# A nanobody against an HPF/RaiA family protein

The target is an HPF/RaiA family ribosome-associated protein from Planctomycetota.

Target sequence: MRIQVFARNVTLAPSLAEFIERRLQFALGRFSSRVNEVMVRLDDLNGPRGGVDQQCRIDASVLPSAHKTAAGKGASIHAAVCQAADRIARAVRKDLTRRRTCRVRAGRRAGM

Starting nanobody, numbered sequentially along the chain: EVQLVESGGGLVQAGGSLRLSCVASGITVRLYGLAWYRQPPGNERDWVATIFRGVTAYADSVKGRFTVSRDNAKNTLYLQMNSLEPEDTATYYCWDKKNNIWGQGTLVTVSS

Here is the predicted structure of the unmutated complex.
């Protein structure tokens, strides 16, 4: 599973890259035969009044041709990443479960 | 002893390409989070890109133009820079956050 991160107004130090890698492997690693590319967009959003919201958007490519997206927000970039990771995992799982339910025989086990 | 040596800088016209190398000794690039920074003339160092395991991360200013990679057999980190602009003119450094070690840098000059 390849992860690309693009950051606006956020410096992605190696420790943050480690956190993102670990968190997304936990959330999506069991789907790695179907999810091969993940894009993460990080933003430090400033409102007109000087507020600070951290935002994370995750796009997952689900073979053969689907894309799933999710977003998270938080007071910290770690919180935003966690929320987005939870949401993308649910979206991918739901998509793969729907596909399996539509097949005549479910031959695919969780060993993927 | 950890040592990082950058090379591949030079003079290039706008729109051109360069590939920078960072040869590491005393660490294994496969296991370490490494980053590229750049220091434009008269300015502070700015984060450019980070690589850690399956994660690559980029500052928004270089998105789609720069690619970070590594060659584990050569213990070398690369930065492929395409579609260079005069604003990319800087001394480029690789950095190991864990040991707080910087390379000596390699100068990139982009002329219009």
């Amino acid at each position: 599973m390849r992860i690309q991160v693009f950051a606006r107004n956020v410096t992605l130090a190696p420790s943050l890259a480690e956190f993102i890698e670990r968190r997304l492997q936990f959330a999506l690693g069991r789907f790695s035969s179907r999810v091969n590319e993940v894009m993460v967009r990080l933003d430090d959003l400033n409102g007109p009044r000087g507020g600070v919201d951290q935002q994370c958007r995750i796009d997952a490519s689900v073979l053969p041709s689907a894309h799933k997206t999710a977003a998270g927000k938080g007071a910290s970039i770690h919180a935003a990443v966690c929320q987005a990771a939870d949401r993308i995992a649910r979206a991918v799982r739901k998509d793969l479960t729907r596909r399996r339910t539509c097949r005549v025989r479910a031959g695919r086990r969780a060993g993927m | 002893e950890v040592q990082l040596v950058e090379s591949g800088g030079g003079l290039v016209q706008a729109g051109g390409s360069l590939r920078l190398s960072c040869v590491a000794s005393g660490i294994t690039v496969r296991l370490y989070g490494l980053a590229w920074y750049r220091q434009p003339p008269g300015n502070e160092r700015d984060w450019v890109a980070t690589i850690f395991r399956g994660v690559t991360a980029y500052a928004d200013s270089v998105k789609g133009r720069f690619t970070v990679s590594r060659d584990n057999a050569k213990n070398t980190l690369y930065l492929q820079m395409n579609s260079l602009e005069p604003e990319d003119t800087a001394t480029y450094y690789c950095w190991d956050k864990k040991n707080n070690i910087w390379g000596q840098g390699t100068l990139v000059t982009v002329s219009s």

All structures here are computed models, so every effect on binding is a prediction rather than a measurement.

## 1. Gly54Arg and Thr56Ser

With Gly54Arg and Thr56Ser in CDR2, predicted binding is greatly improved. Both positions keep their main-chain hydrogen bonds to a target strand, 54 with Ile3 and 56 with Ile3 and Val5. The backbone of Arg54 also bonds to Glu21 on the target helix, and the binder's Val55 gains contact with target Ala17. The loop may sit more snugly between strand and helix, though neither change is tested alone. This mutant becomes the working design.

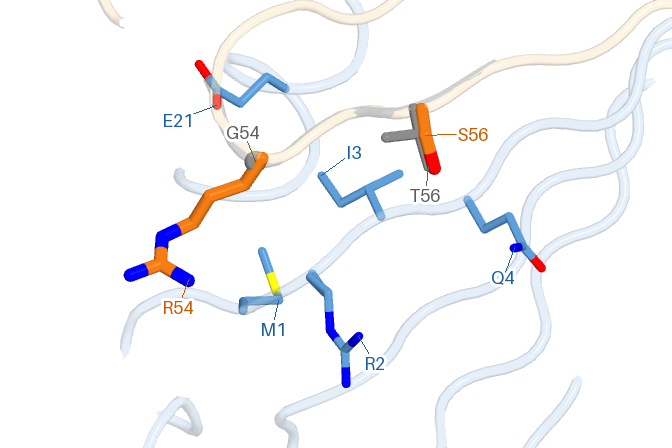
Gly54Arg and Thr56Ser near target Met1, Arg2, Ile3, Gln4 and Glu21, with old side chains gray, new ones orange and target residues blue. Each close-up shows one of several predicted models, with close polar atoms joined by dashes; some don't hold up in repeat predictions, and the text doesn't count them.

## 2. Arg54Tyr

Arg54Tyr is predicted to destabilize the complex. Tyrosine keeps the same backbone hydrogen bonds to target Ile3 and Glu21, so the contacts do not explain the loss. A flexible, positive side chain may suit the neighborhood of the acidic Glu21 better than a rigid ring. Arg54 stays.

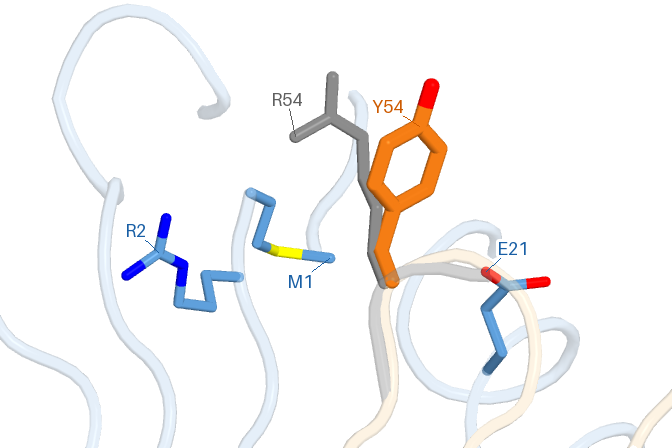
Arg54Tyr with target Met1, Arg2 and Glu21.

## 3. Arg53Leu

Replacing CDR2 Arg53 with leucine sharply reduces predicted binding. Arginine lies against target Glu21 and forms a salt bridge with it. Leucine still touches the glutamate but cannot pair with its charge, and the backbone bond from binder Arg54 to Glu21 also disappears. The likely lesson is that this position needs charge as well as shape, and Arg53 is kept.

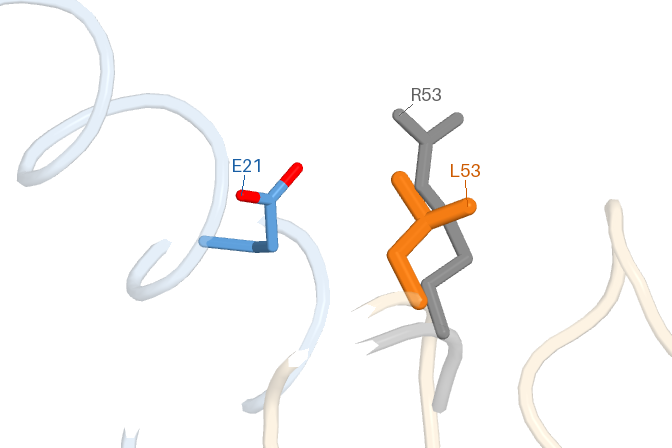
Arg53Leu beside target Glu21.

## 4. Phe52Leu and Val55Phe

The CDR2 pair Phe52Leu and Val55Phe is predicted to destabilize the complex severely. In the working design, Phe52 covers Ala17, Glu18 and Glu21 of the target helix, while Val55 fits between that helix and target Ile3. The mutant cannot be placed reliably, so its contacts are unknown. Leucine may cover the helix less well, or phenylalanine may overfill the valine's space. Neither change is retained.

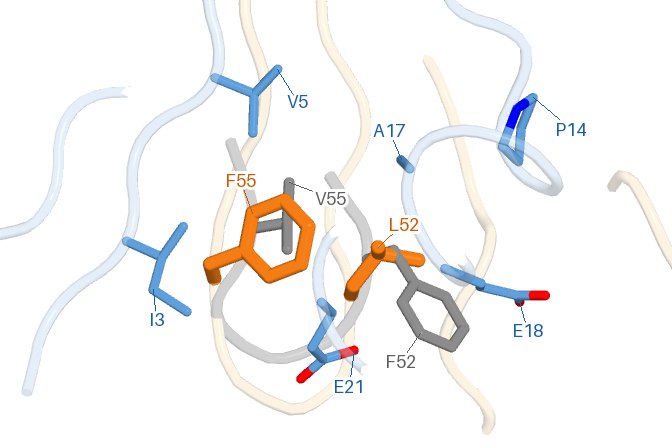
Phe52Leu and Val55Phe with target Ile3, Val5, Pro14, Ala17, Glu18 and Glu21.

## 5. Arg53Pro and Ala57Met

Predicted binding is much reduced by Arg53Pro with Ala57Met, and no dependable model of the complex emerges. Proline removes the charge that pairs with target Glu21 and restricts the CDR2 backbone. Methionine puts a long side chain where the small Ala57 rests against target Val5 and Leu12. Either could be responsible, and the working design stands.

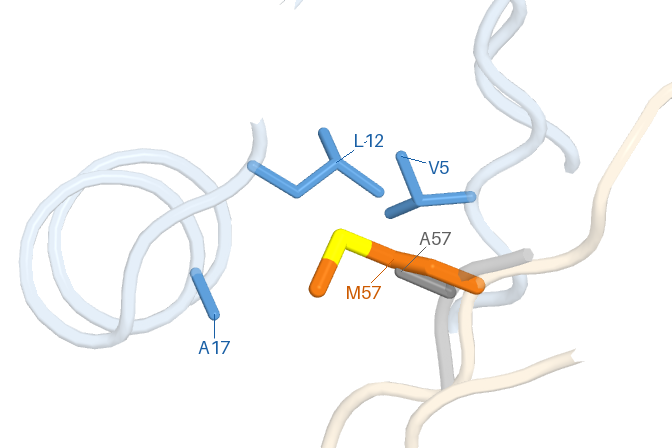
Ala57Met with target Val5, Leu12 and Ala17.

## 6. Gly33Arg and Phe52Trp

Combining Gly33Arg in CDR1 with Phe52Trp is predicted to destabilize the complex strongly. Gly33 only grazes target Pro14, and Phe52 lies on the adjoining stretch of helix. Enlarging both could crowd this surface, but the mutant's position on the target is too uncertain to show it. Both changes are dropped.

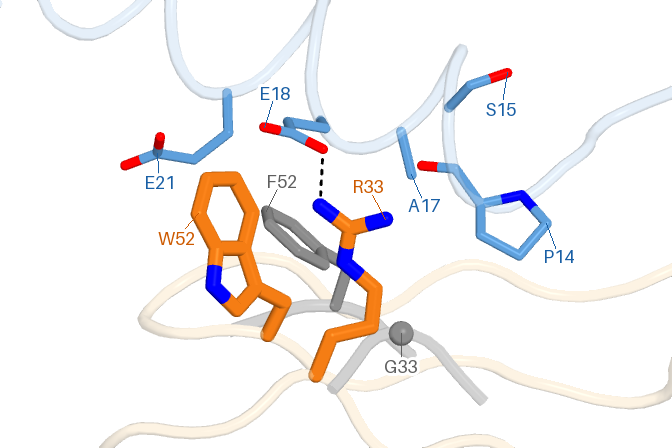
Gly33Arg and Phe52Trp with target Pro14, Ser15, Ala17, Glu18 and Glu21.

## 7. Val29Ile and Ser56Thr

For Val29Ile with Ser56Thr, predicted binding is improved. CDR1 position 29 makes no lasting contact with the target in either form. The restored Thr56 keeps the main-chain bonds to target Ile3 and Val5, while binder Arg54 loses its backbone bond to target Glu21.

These contacts do not account for the gain. Threonine's preference for strands may help, or isoleucine may steady CDR1. Both changes enter the working design, and the return of threonine suggests that serine was not needed for the first mutant's gain.

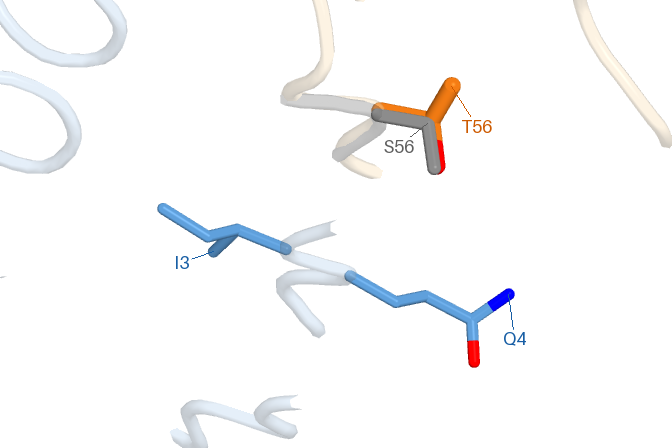
Ser56Thr beside target Ile3 and Gln4.

## 8. Phe52Trp and Thr56Ile

Phe52Trp together with Thr56Ile brings a large reduction in predicted binding. Tryptophan touches the same helix residues as phenylalanine and adds a hydrogen bond to target Glu21. Isoleucine preserves the main-chain pairing with target Ile3 and Val5. No lost contact explains the result, although position 56 gives up a hydroxyl for a larger, nonpolar group. The mutant is set aside.

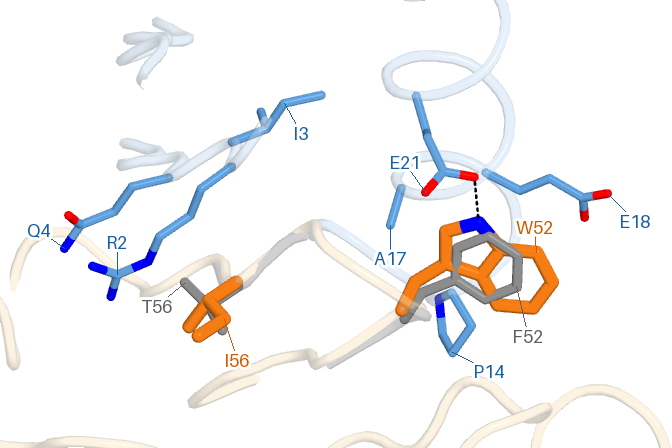
Phe52Trp and Thr56Ile with target Arg2, Ile3, Gln4, Pro14, Ala17, Glu18 and Glu21.

## 9. Thr50Phe and Arg54Trp

The mutant carrying Thr50Phe and Arg54Trp is predicted to destabilize the complex greatly, and its orientation is unresolved. In the working design, CDR2 Thr50 hydrogen-bonds to the backbone of target Leu12 and touches Pro14, while Arg54 leans on target Met1. Phenylalanine has no hydroxyl to make that bond, and tryptophan trades a flexible charge for a bulky ring. Their separate costs are unknown, and neither is kept.

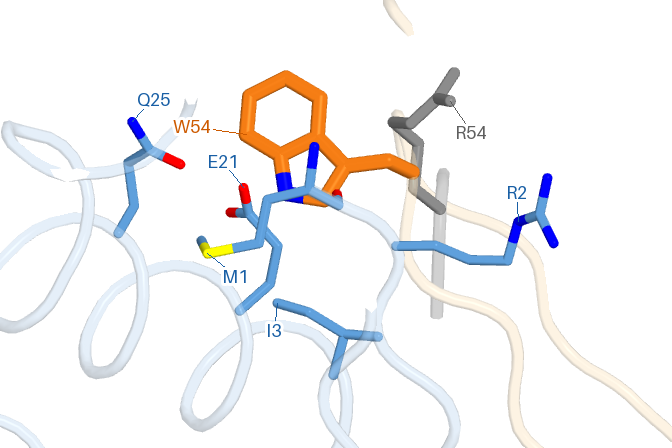
Arg54Trp with target Met1, Arg2, Ile3, Glu21 and Gln25.

## 10. Gly33Phe and Ala57Val

Under Gly33Phe and Ala57Val, predicted binding falls steeply, leaving no trustworthy arrangement of the chains. Both changes enlarge very small residues, Gly33 beside target Pro14 and Ala57 against target Val5 and Leu12. Even nonpolar partners may have no room for added bulk when the main chains run close together. The working design is unaltered.

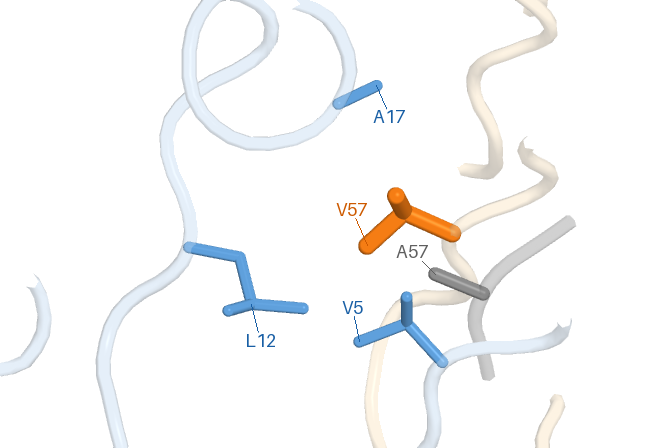
Ala57Val with target Val5, Leu12 and Ala17.

## 11. Gly33Ala and Arg53Ser

Gly33Ala with Arg53Ser leaves predicted binding much reduced. Alanine makes fuller contact with target Pro14, which binder Trp95 now touches too. Ser53 hydrogen-bonds to target Glu21, as does the backbone of Arg54, but the salt bridge is gone. Neutral hydrogen bonds seem a poor substitute for the charge pair, although a cost from alanine cannot be excluded. Neither change goes forward.

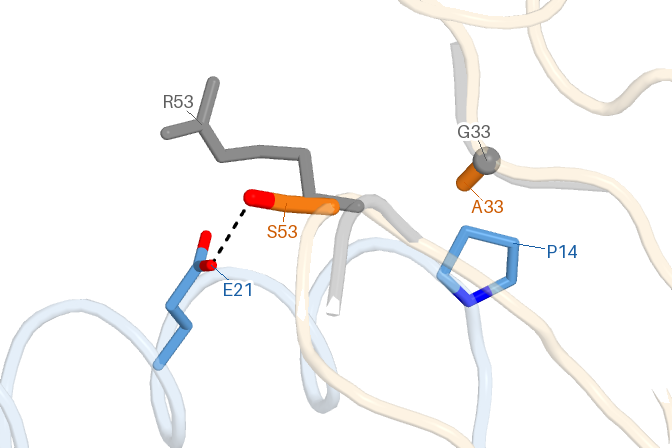
Gly33Ala and Arg53Ser with target Pro14 and Glu21.

## 12. Arg53Ser and Thr56Ile

Pairing Arg53Ser with Thr56Ile is predicted to destabilize the complex markedly. Serine again replaces the salt bridge to target Glu21 with a hydrogen bond, and the Arg54 backbone bonds to that glutamate as well. Ile56 maintains the pairing with target Ile3 and Val5. The result fits a need for charge at 53, but isoleucine may share the blame. Arg53 and Thr56 remain.

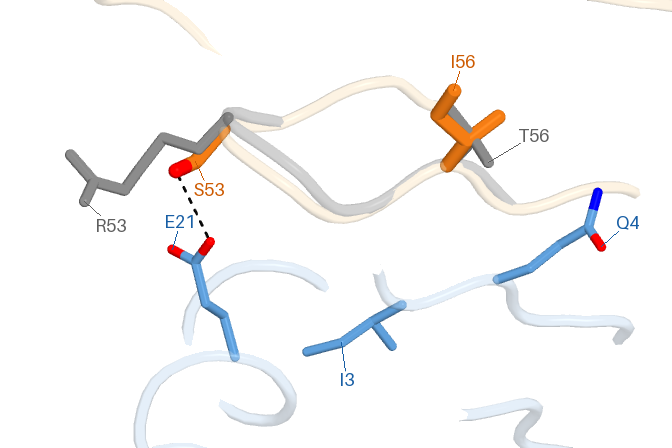
Arg53Ser and Thr56Ile with target Ile3, Gln4 and Glu21.

## 13. Arg54Phe and Ala57Glu

With Arg54Phe and Ala57Glu, predicted binding is heavily reduced, and the nanobody finds no convincing placement. Phenylalanine replaces the arginine that rests on target Met1. Glutamate would bring bulk and charge to the nonpolar patch formed by target Val5 and Leu12, where shedding its surrounding water is probably costly. The effects cannot be separated, and both changes are discarded.

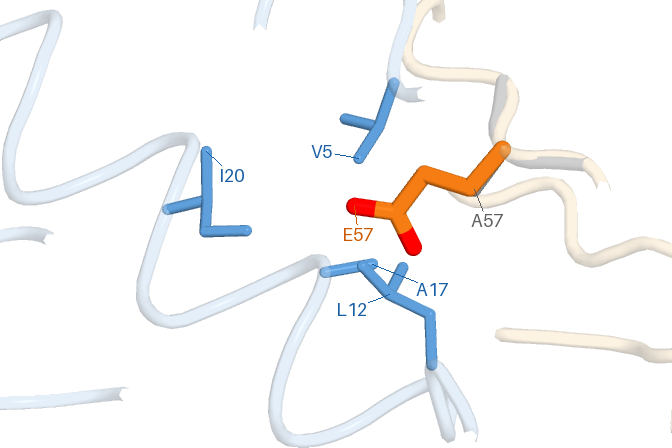
Ala57Glu, with the mutant laid onto the working design's pose, near target Val5, Leu12, Ala17 and Ile20.

## 14. Lys97Gln

Lys97Gln in CDR3 is predicted to stabilize the complex. Lysine rests against target Pro14 near the start of the helix. Glutamine keeps that contact and hydrogen-bonds to both the backbone and the side chain of target Ser15. Nearby, binder Ala35 and Trp95 gain contact with Pro14, and framework Trp47 bonds to the backbone of target Leu12.

The first turn of a helix exposes backbone NH groups and carries a partial positive charge, which plausibly favors a neutral amide over lysine. Gln97 joins the working design.

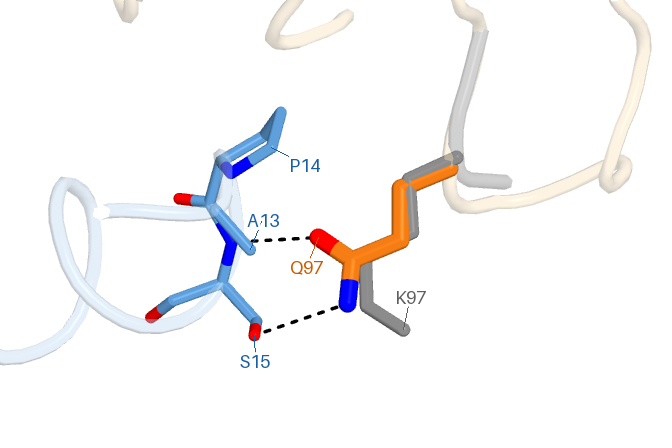
Lys97Gln with target Ala13, Pro14 and Ser15.

## 15. Phe52Leu and Arg54Phe

Phe52Leu combined with Arg54Phe greatly reduces predicted binding. Leucine still reaches target Ala17, Glu18 and Glu21. Arg54 lies along target Met1 and Arg2, despite sharing the latter's charge, whereas Phe54 turns to Glu21 and Gln25 while keeping its backbone bond to Ile3.

The backbone at binder positions 53 to 55 gains hydrogen bonds to Glu21, but Ala35 loses target Pro14 and Trp47 loses target Ala7 and Thr11. The nanobody may be shifting toward one end of the site at the expense of the other. The mutant is not adopted.

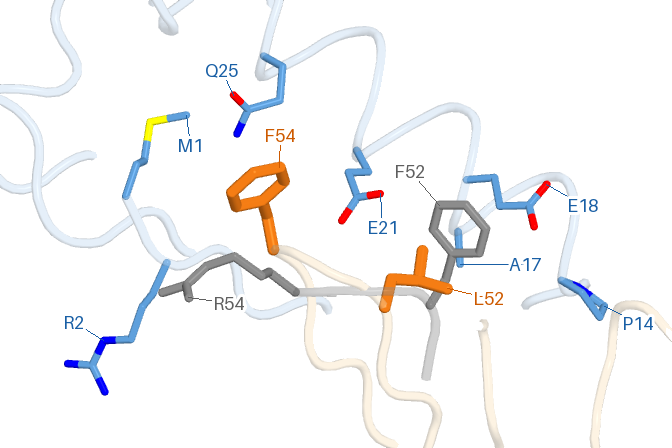
Phe52Leu and Arg54Phe with target Met1, Arg2, Pro14, Ala17, Glu18, Glu21 and Gln25.

## 16. Phe52Trp

With Phe52Trp alone, predicted binding is essentially unchanged. The larger ring covers target Ala17, Glu18 and Glu21 and adds a hydrogen bond to Glu21, while binder Arg54 loses contact with target Met1. Since tryptophan is tolerated here, suspicion falls on Gly33Arg in mutant 6 and Thr56Ile in mutant 8, although those were made in earlier designs. Phe52 is retained.

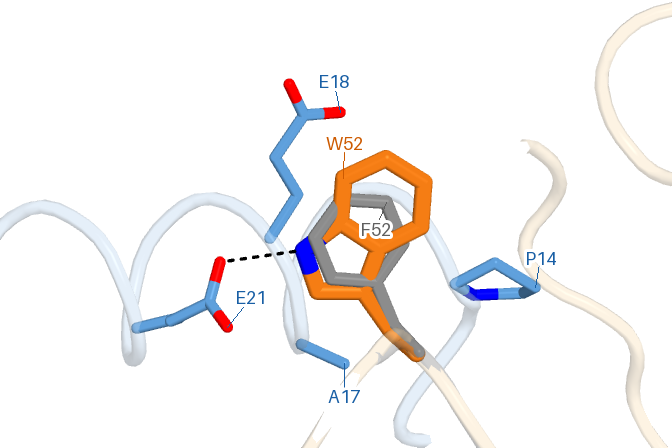
Phe52Trp with target Pro14, Ala17, Glu18 and Glu21.

## 17. Phe52Tyr and Gln97Met

Phe52Tyr and Gln97Met together are predicted to destabilize the complex. Tyrosine preserves phenylalanine's contacts with the helix. Methionine touches target Pro14 and Ser15 but loses glutamine's hydrogen bonds. Binder Ala35 also parts from Pro14, and Trp47 loses its bond to target Leu12. This undoes much of what arrived with Gln97 and points toward methionine, though tyrosine is not tested alone. Neither change is kept.

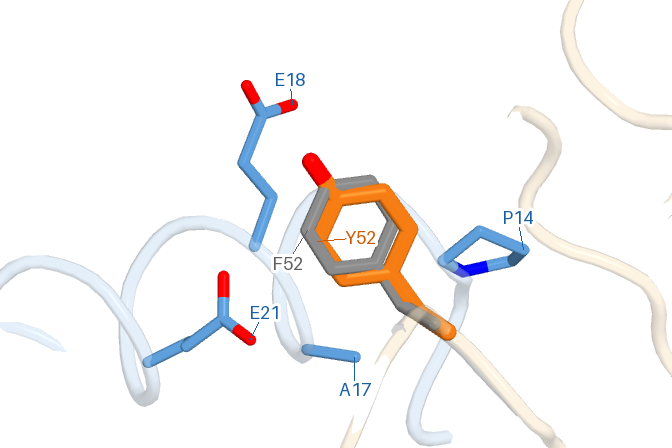
Phe52Tyr with target Pro14, Ala17, Glu18 and Glu21.

## The final design

Mutant 14 is the best overall. It differs from the start by Val29Ile, Gly54Arg and Lys97Gln, its interface is modeled with confidence, and its predicted binding is greatly improved.

Final sequence: EVQLVESGGGLVQAGGSLRLSCVASGITIRLYGLAWYRQPPGNERDWVATIFRRVTAYADSVKGRFTVSRDNAKNTLYLQMNSLEPEDTATYYCWDQKNNIWGQGTLVTVSS

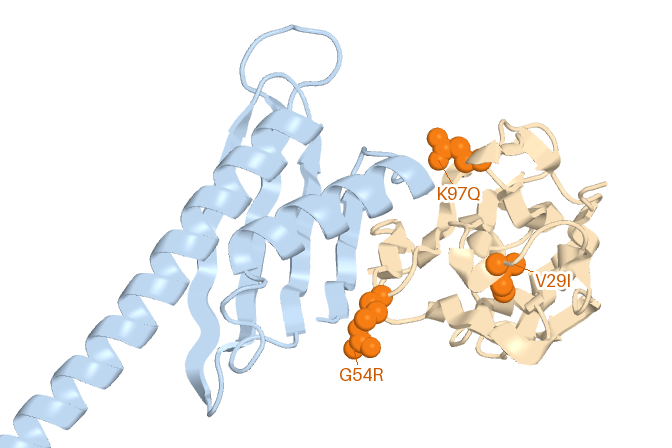
The final complex, with the target pale blue, the binder pale orange and side chains that differ from the start as orange spheres.

## What the predictions favor

The modeled interface rests on main-chain pairing of binder residues 54, 56, 58 and 60 with target Ile3, Val5 and Ala7. Binder Trp47 and Thr50 hold the target loop at Leu12, while CDR2 and CDR3 meet the helix from Pro14 to Glu21.

Along that helix, the predictions favor arginine at binder position 53 to pair with Glu21, phenylalanine or tryptophan at 52 to cover the surface, and glutamine at 97 to hydrogen-bond with Ser15. Along the strand, they favor arginine at 54 and a small hydroxyl-bearing residue at 56. Ile29 is carried along without a demonstrated role.

The predictions argue against removing the charge at 53, placing a ring at 54 or putting isoleucine at 56. They also discourage enlarging Gly33, Thr50, Val55 or Ala57, though these are only ever changed in pairs. Extra hydrogen bonds to target Glu21 are no guide by themselves, since several mutants gain them while predicted binding falls.